Researcher: How does an antibody grip a surface where exposed phenylalanine rings lie among lysines, an aspartate and open backbone? It has to cover the greasy parts without stranding polar groups away from water. The target is a head decoration protein from Actinomycetes.

Target sequence: MTDIGVYETQFQSENLAWDLSSPGVPFTDGGTLDVSLFTQAQHFAKGYIPAGTVLGKKTSTGLLGPYLNTASDGRETAVGILRASVHVIQPNGTQKAKVGCALLKAFAVISVSKLPFTSATAAAGGYIDTAGQADLPTIFFAA

Starting antibody Fv: VH: QVQLQESGPGLVAPSQSLSITCTVSGFPLSKAVINWVRQPPGKGLEWLGMILTEGDTFYNSALKSRLSISKDNSKSQVFLKMNSLHTDDTARYYCAREFQFRFDYWGQGTTVTVSS VL: DIVLTQSPASLSASVGETVTITCRASGNIDKLLAWYQQKQGKSPQLLVYYASNLADGVPSRFSGSGSGTQYSLKINSLQPDDFGSYYCQHHYLLPYTFGGGTKLEIK

Co-folded model of the target and the binder:
């Protein structure tokens, strides 16, 4: 009989400390992540892309990737914040190509200091900056 | 400099429709959130509805069956349509830009009188 | 819908006085409250957002405070240019609503 040590990682509660909003108030929408736009070392080293990742939309596909102000494919405009962590490494170890997600688009209050990424930890994007805050006019970014 | 300007019909008969255009300048409408607010003569402010950056709309539930908000980003214009007008709809109508839980810029407003 | 109740509905005060206007919400609005000034015949102008943050260009003699259901706007050293109507507004959930207004008359 084998012990199931992996059980806790599958059922760990989300770290939503960055979301200061009242429950049920924010406007959320569905989308599809293009996992190839993310970097395993920066964005999903633990096999998932964390809640709080700032998202941009690639214009040519309509798919979501990490927001990056210096991008030129459409992701230079922030469109929302990932509402729940998304597992992108399958049990057999392979990476998913596309994954459905939910994103916060409006009526939210966000703690910047508690978001999962900074420019230092994720140079390829998914963090918030002043330009990204301006792209999300119905989200309040608190320190 | 940020500007919003409303234009509307002035006088409208009851049961007809109201169309007001909000023309914006000094910022890209595609990255903005616009709200509509009205103020009856000598009275307070009433929120009517809003349109988000990607076009999602939300309305005051008391008026939802009669209101429609749309926009044309290429013309920098937001449109308010209200059907089945009553004399109680006589008011000054404003558009306002919302940024992070505040209406930071307002148009001058346009007065609409609903009368036979 | 959240109802905002402003007090007083009107008040008179002299130049140099300090006045306080209150706004009570029918439910928690979590500091998502703005204050606007409207002079006669003009559009509203933003004074305060998030209960206590002054908008750009607003004199420091204006201040906002509050949390939960109780909020206030304080005007120190009243100036002749301060007369007009004041409205609170919440952004907590839809529909957005405004208070009934407070008319401030100088002298």
């Amino acid at each position: 009989m084998t012990d199931i040590g992996v059980y806790e990682t599958q059922f760990q509660s989300e770290n939503l400390a960055w979301d200061l909003s009242s429950p049920g108030v924010p406007f959320t929408d569905g989308g599809t992540l293009d996992v190839s736009l993310f970097t395993q070392a920066q964005h999903f080293a633990k096999g998932y892309i964390p809640a709080g990742t700032v998202l941009g939309k690639k214009t040519s596909t309509g798919l979501l990737g990490p927001y990056l102000n210096t991008a030129s494919d459409g992701r230079e405009t922030a469109v929302g914040i990932l509402r729940a962590s998304v597992h992108v490494i399958q049990p057999n170890g392979t990476q998913k190509a596309k994954v459905g997600c939910a994103l916060l688009k409006a009526f939210a209050v966000i703690s910047v200091s508690k978001l999962p990424f900074t420019s230092a930890t994720a140079a390829a994007g998914g963090y918030i900056d002043t330009a990204g805050q301006a792209d999300l006019p119905t989200i309040f970014f608190a320190a | 400099q940020v500007q919003l300007q409303e234009s509307g019909p002035g006088l409208v008969a009851p049961s007809q429709s109201l169309s007001i255009t909000c023309t914006v300048s000094g910022f890209p409408l595609s990255k903005a959130v616009i709200n509509w607010v009205r103020q009856p003569p000598g009275k307070g402010l009433e929120w009517l509805g809003m349109i988000l950056t990607e076009g999602d709309t939300f309305y005051n539930s008391a008026l939802k069956s009669r209101l429609s908000i749309s926009k044309d980003n290429s013309k920098s214009q937001v449109f308010l349509k209200m059907n089945s007008l009553h004399t109680d709809d006589t008011a000054r109508y404003y558009c306002a830009r919302e940024f992070q839980f505040r209406f930071d810029y307002w148009g001058q407003g346009t007065t609409v009188t609903v009368s036979s | 819908d959240i109802v905002l109740t402003q007090s007083p509905a009107s008040l008179s005060a002299s130049v140099g006085e300090t006045v306080t206007i209150t706004c009570r919400a029918s439910g928690n609005i979590d500091k998502l409250l703005a204050w606007y000034q409207q002079k006669q015949g003009k559009s509203p102008q933003l004074l305060v957002y998030y209960a206590s943050n002054l908008a750009d260009g607003v004199p420091s003699r204006f201040s906002g405070s509050g949390s939960g259901t109780q909020y206030s706007l304080k005007i120190n050293s009243l100036q002749p240019d301060d007369f007009g109507s004041y409205y609170c507004q919440h952004h907590y959930l839809l529909p957005y609503t405004f208070g009934g207004g407070t008319k401030l008359e100088i002298k």

Modeller: The structures here are computed, and every effect on binding is an estimate untested by experiment. Numbering runs sequentially along each chain, without an antibody scheme. Each variant is compared with the incumbent, the best design so far.

Researcher: What comes of heavy-chain Phe101Leu in CDR-H3 with light-chain Leu94Phe in CDR-L3?

Modeller: It ranks about level with the start, which stays. Heavy-chain Leu101 keeps target Phe140 but no longer reaches target Phe107, which light-chain 94 still touches and heavy-chain Leu52 picks up. The hydrophobic cover may simply be redistributed.

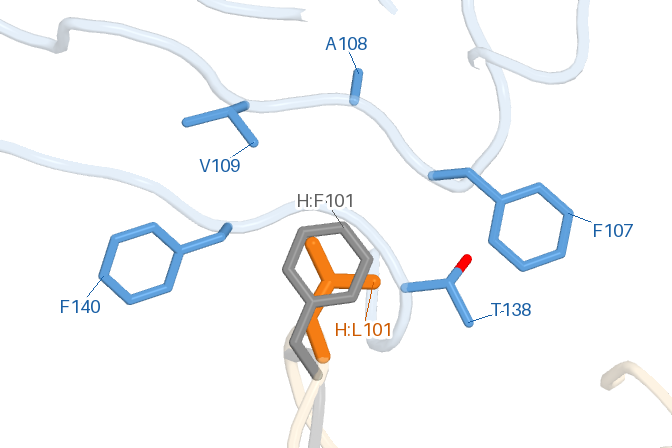
Heavy-chain Phe101Leu near target Phe107 and Phe140, with the old side chain gray, the new one orange and target residues blue. Each close-up shows one of several predicted models, with close polar atoms joined by dashes; the text counts only contacts that most of the models share.

Researcher: And heavy-chain Val33His in CDR-H1 with light-chain Tyr92Gln in CDR-L3?

Modeller: That variant ranks far worse. Heavy-chain Val33 rests against target Pro137 and Thr138, and light-chain Tyr92 hydrogen-bonds to target Ser22. The variant cannot be placed reliably, so its contacts are unknown. A larger, polar histidine may fit poorly, but neither mutation is isolated.

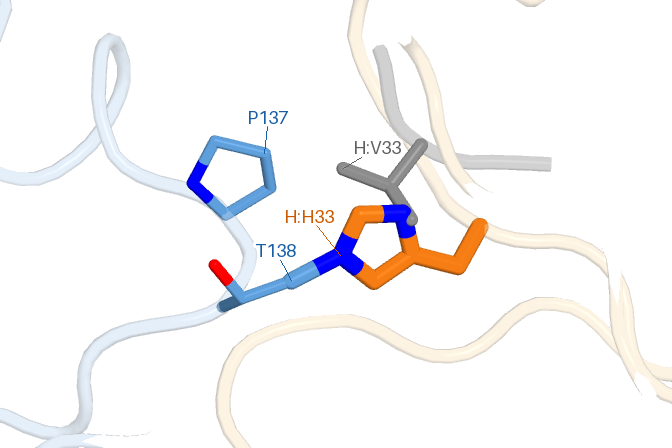
Heavy-chain Val33His beside target Pro137 and Thr138.

Researcher: What about heavy-chain Val33Leu with Gln100Arg in CDR-H3?

Modeller: It underperforms badly in silico, again without a trustworthy binding geometry. In the incumbent, heavy-chain Gln100 hydrogen-bonds to the backbone of target Gln133 and Pro137. Both variants that enlarge heavy-chain Val33 fall sharply, suggesting limited room, although their partner mutations could be responsible.

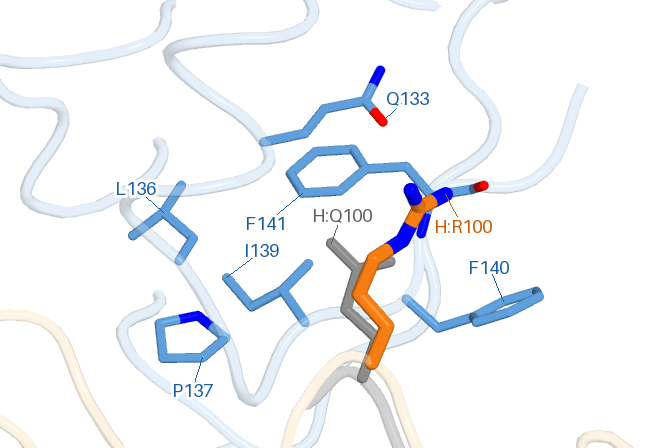
Heavy-chain Gln100Arg, overlaid on the earlier design's pose, near target Gln133, Pro137 and Phe140.

Researcher: How does heavy-chain Met50Trp in CDR-H2 fare with light-chain Tyr92Ile?

Modeller: The ranking hardly moves, so the start remains. Tryptophan meets target Phe107 as methionine does, while isoleucine trades the hydrogen bond to target Ser22 for contact with target Val25. Light-chain Asp30 takes up that serine, but heavy-chain Val33 and Thr53 lose target Pro137. Gains and losses plausibly cancel.

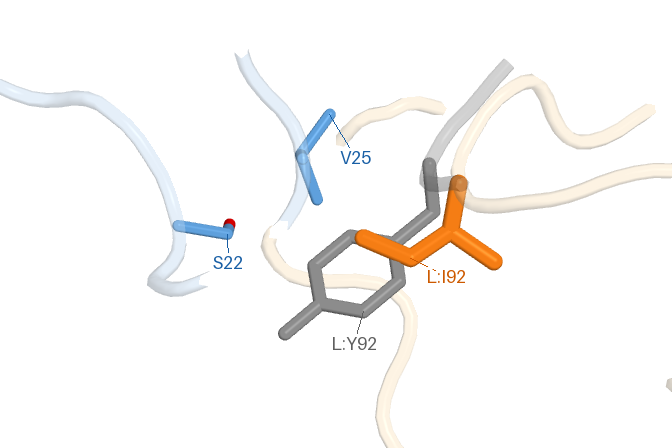
Light-chain Tyr92Ile with target Ser22 and Val25.

Researcher: Suppose heavy-chain Phe101Arg comes with light-chain Tyr92Phe and Leu93Lys.

Modeller: This outperforms the start in silico and becomes the incumbent. Heavy-chain Arg101 still lies against target Phe107 and Phe140, adds target Thr138 and Ile139, and hydrogen-bonds to the target backbone at Phe107 and Ala108. Its own backbone bonds to that of target Pro137. A long hydrocarbon stem with a polar tip may suit this mixed surface.

Light-chain Phe92 touches target Ser22, leaving the hydrogen bond to light-chain Asp30, and light-chain Lys93 reaches target Val25, where leucine has no stable contact. Heavy-chain Gln100 loses its bond to target Gln133. No single mutation can claim the gain.

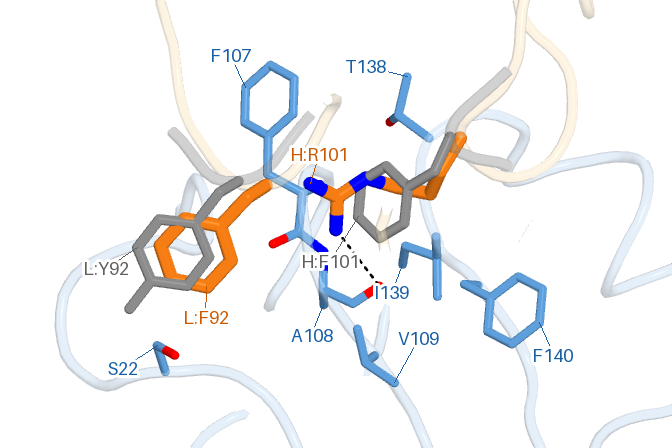
Heavy-chain Phe101Arg and light-chain Tyr92Phe among target Ser22, Phe107, Ala108, Thr138 and Phe140.

Researcher: What does heavy-chain Asp56Phe do in CDR-H2?

Modeller: It ties with the incumbent, more or less, and is not kept. Contact with target Phe27 persists, but the salt bridge to target Lys105 goes, as does the one from heavy-chain Glu54 to target Lys57. Aromatic packing may offset the lost charge pairing.

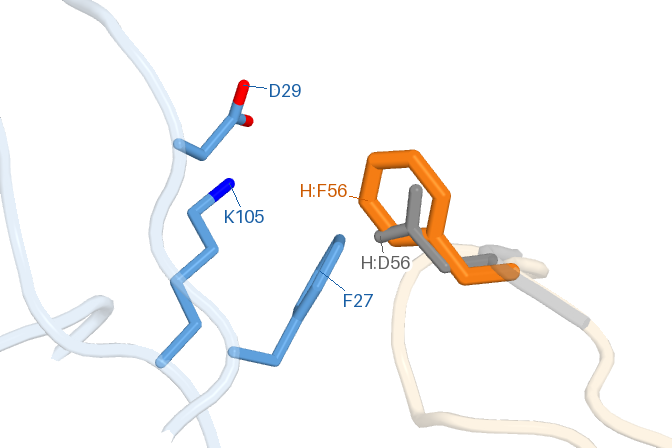
Heavy-chain Asp56Phe near target Phe27, Asp29 and Lys105.

Researcher: And heavy-chain Arg102Ser in CDR-H3 with light-chain Ser52Asp in CDR-L2?

Modeller: The pair ranks better, and both carry forward. Neither position holds a lasting contact with the target, before or after. Elsewhere, heavy-chain Phe99 regains target Pro137 and light-chain Lys93 leaves target Val25. These shifts do not clearly explain the gain; loop shape or a more negative net charge might contribute.

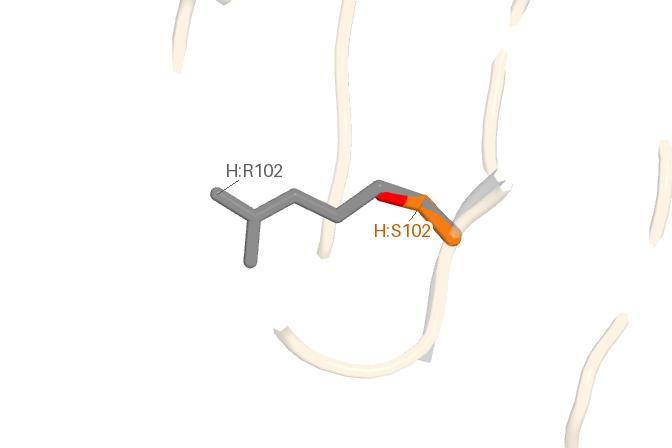
Heavy-chain Arg102Ser, with no target residue near enough to draw.

Researcher: What happens with heavy-chain Pro28Ser in CDR-H1?

Modeller: There is no appreciable change in rank, and proline stays. Neither residue engages the target, and the loop apparently tolerates losing proline's rigidity.

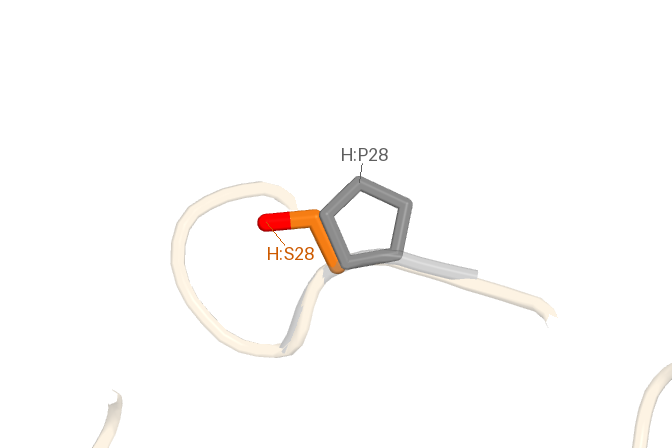
Heavy-chain Pro28Ser, with no target residue within drawing range.

Researcher: How about heavy-chain Phe58Trp in CDR-H2?

Modeller: Tryptophan underperforms in silico. Either ring contacts target Phe27 and Phe107, but the variant loses the salt bridge between heavy-chain Asp56 and target Lys105. The bulkier ring may disturb its neighbours without finding a new partner in return.

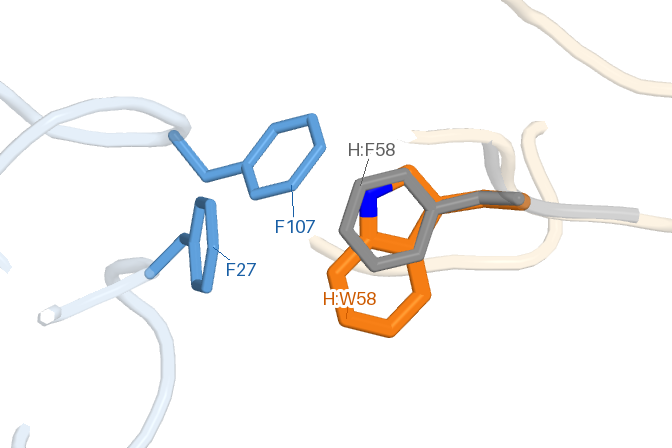
Heavy-chain Phe58Trp with target Phe27 and Phe107.

Researcher: And light-chain Asp30Glu in CDR-L1?

Modeller: The two rank much alike, so aspartate remains. Both carboxylates hydrogen-bond to target Ser22, and the extra reach seems to add nothing.

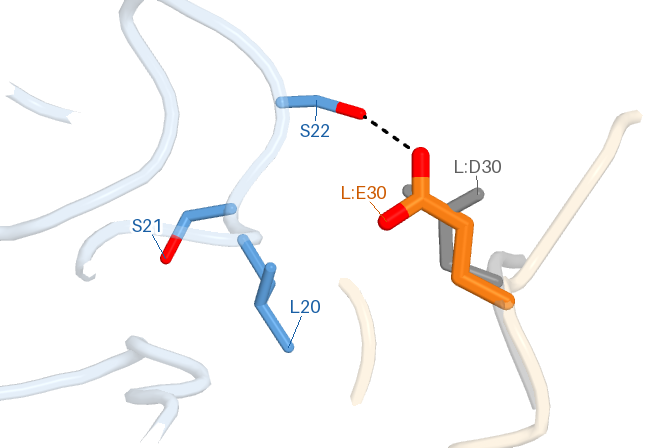
Light-chain Asp30Glu beside target Leu20, Ser21 and Ser22.

Researcher: What follows from light-chain Leu94Glu?

Modeller: It ranks better, giving a new incumbent. Leucine touches target Phe107, whereas glutamate has no settled partner. Heavy-chain Leu52 now meets that ring, and heavy-chain Gln100 meets target Phe140. Heavy-chain Arg101 loses target Ile139 and its hydrogen bonds to target Phe107 and Ala108, so those bonds appear dispensable. The gain belongs to this mutation, but its cause is uncertain, perhaps repacking or overall charge.

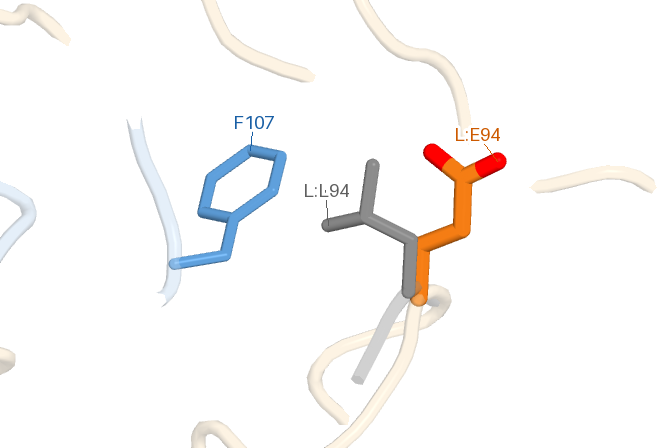
Light-chain Leu94Glu near target Phe107.

Researcher: Consider heavy-chain Glu54Asp in CDR-H2 and Arg101Ile, together with light-chain Phe92Ser.

Modeller: That combination ranks worse. Heavy-chain Asp54 preserves the salt bridges to target Lys57 and Lys105. Isoleucine lies along target Thr138, Ile139 and Phe140 but gives up target Phe107, while serine loses target Ser22 and only grazes target Val25. Despite new contacts elsewhere, heavy-chain Leu52 also leaves target Phe27 and Phe107. Thinner cover of these rings is a plausible cause.

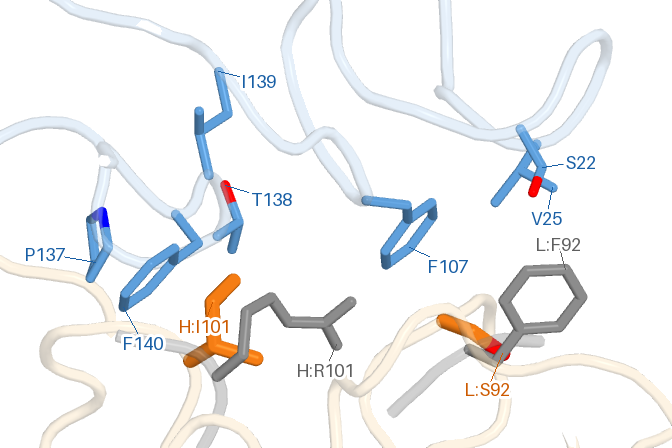
Heavy-chain Arg101Ile and light-chain Phe92Ser with target Ser22, Val25, Phe107, Thr138 and Phe140.

Researcher: What of heavy-chain Arg101Leu with light-chain Phe92Tyr?

Modeller: In silico it underperforms by a wide margin. Leucine keeps target Thr138 and adds target Phe140, but both it and heavy-chain Leu52 lose target Phe107, which light-chain Tyr96 picks up. Light-chain Tyr92 retains phenylalanine's contacts and hydrogen-bonds to target Ser22. Losing arginine is the common thread with the previous variant, although the contacts do not explain so large a drop.

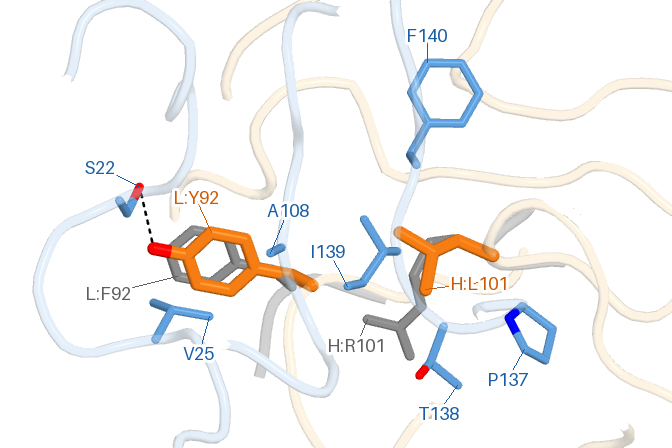
Heavy-chain Arg101Leu and light-chain Phe92Tyr with target Ser22, Val25, Pro137, Thr138 and Phe140.

Researcher: And heavy-chain Leu52Thr in CDR-H2, with light-chain Leu32Val in CDR-L1 and Tyr96Arg in CDR-L3?

Modeller: The variant ranks much worse. Threonine loses leucine's hold on target Phe27 and Phe107, and the shorter valine scarcely reaches target Val109. Light-chain 96 stays marginal either way, and heavy-chain Glu54 loses its salt bridge to target Lys57. Reduced hydrophobic contact probably matters, though the added positive charge could too.

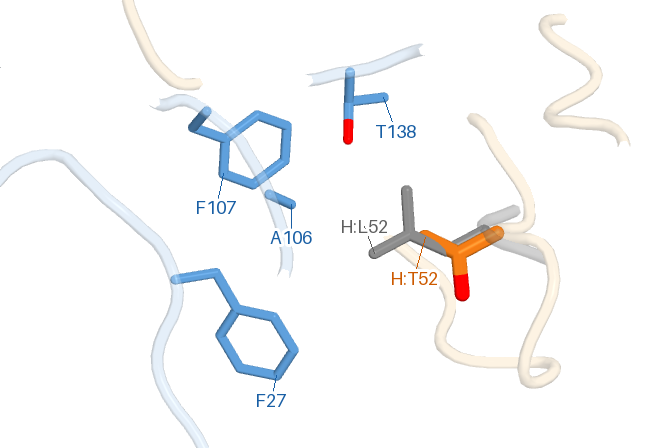
Heavy-chain Leu52Thr near target Phe27, Ala106, Phe107 and Thr138.

Researcher: Which design ranks best overall?

Modeller: The one carrying heavy-chain Phe101Arg and Arg102Ser with light-chain Ser52Asp, Tyr92Phe, Leu93Lys and Leu94Glu. It ranks far better than the start, and its interface is predicted with confidence.

Its sequence: VH: QVQLQESGPGLVAPSQSLSITCTVSGFPLSKAVINWVRQPPGKGLEWLGMILTEGDTFYNSALKSRLSISKDNSKSQVFLKMNSLHTDDTARYYCAREFQRSFDYWGQGTTVTVSS VL: DIVLTQSPASLSASVGETVTITCRASGNIDKLLAWYQQKQGKSPQLLVYYADNLADGVPSRFSGSGSGTQYSLKINSLQPDDFGSYYCQHHFKEPYTFGGGTKLEIK

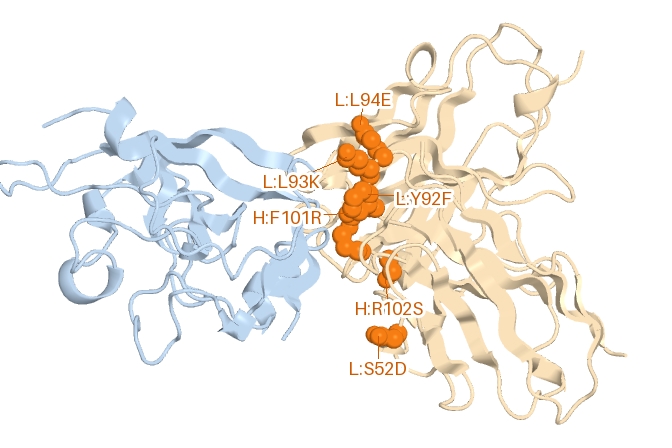
The whole final complex, with the target pale blue, the binder pale orange and side chains that differ from the start as orange spheres.

Researcher: So what does this target want from a binder?

Modeller: The predictions favor hydrophobic cover of target Phe27 and Phe107 by heavy-chain Leu52 and Phe58, bordered by acids at heavy-chain 54 and 56 that face the target's lysines, though 56 also accepts phenylalanine. Around target Pro137 and Thr138, they favor compact heavy-chain Val33 and a CDR-H3 presenting Phe99, Gln100 and Arg101, whose long side chain also reaches target Phe107.

Light-chain Leu32, Tyr49 and Tyr50 cover the patch at target Val109 and Phe140, while light-chain Phe92 and an acid at 30 meet target Ser22. Glutamate is preferred to leucine at light-chain 94, even without a direct contact.

The predictions disfavor tryptophan at heavy-chain 58. They also caution against enlarging heavy-chain Val33, replacing heavy-chain Arg101 with an aliphatic residue, or shortening heavy-chain Leu52 and light-chain Leu32, although those warnings rest on combined mutations.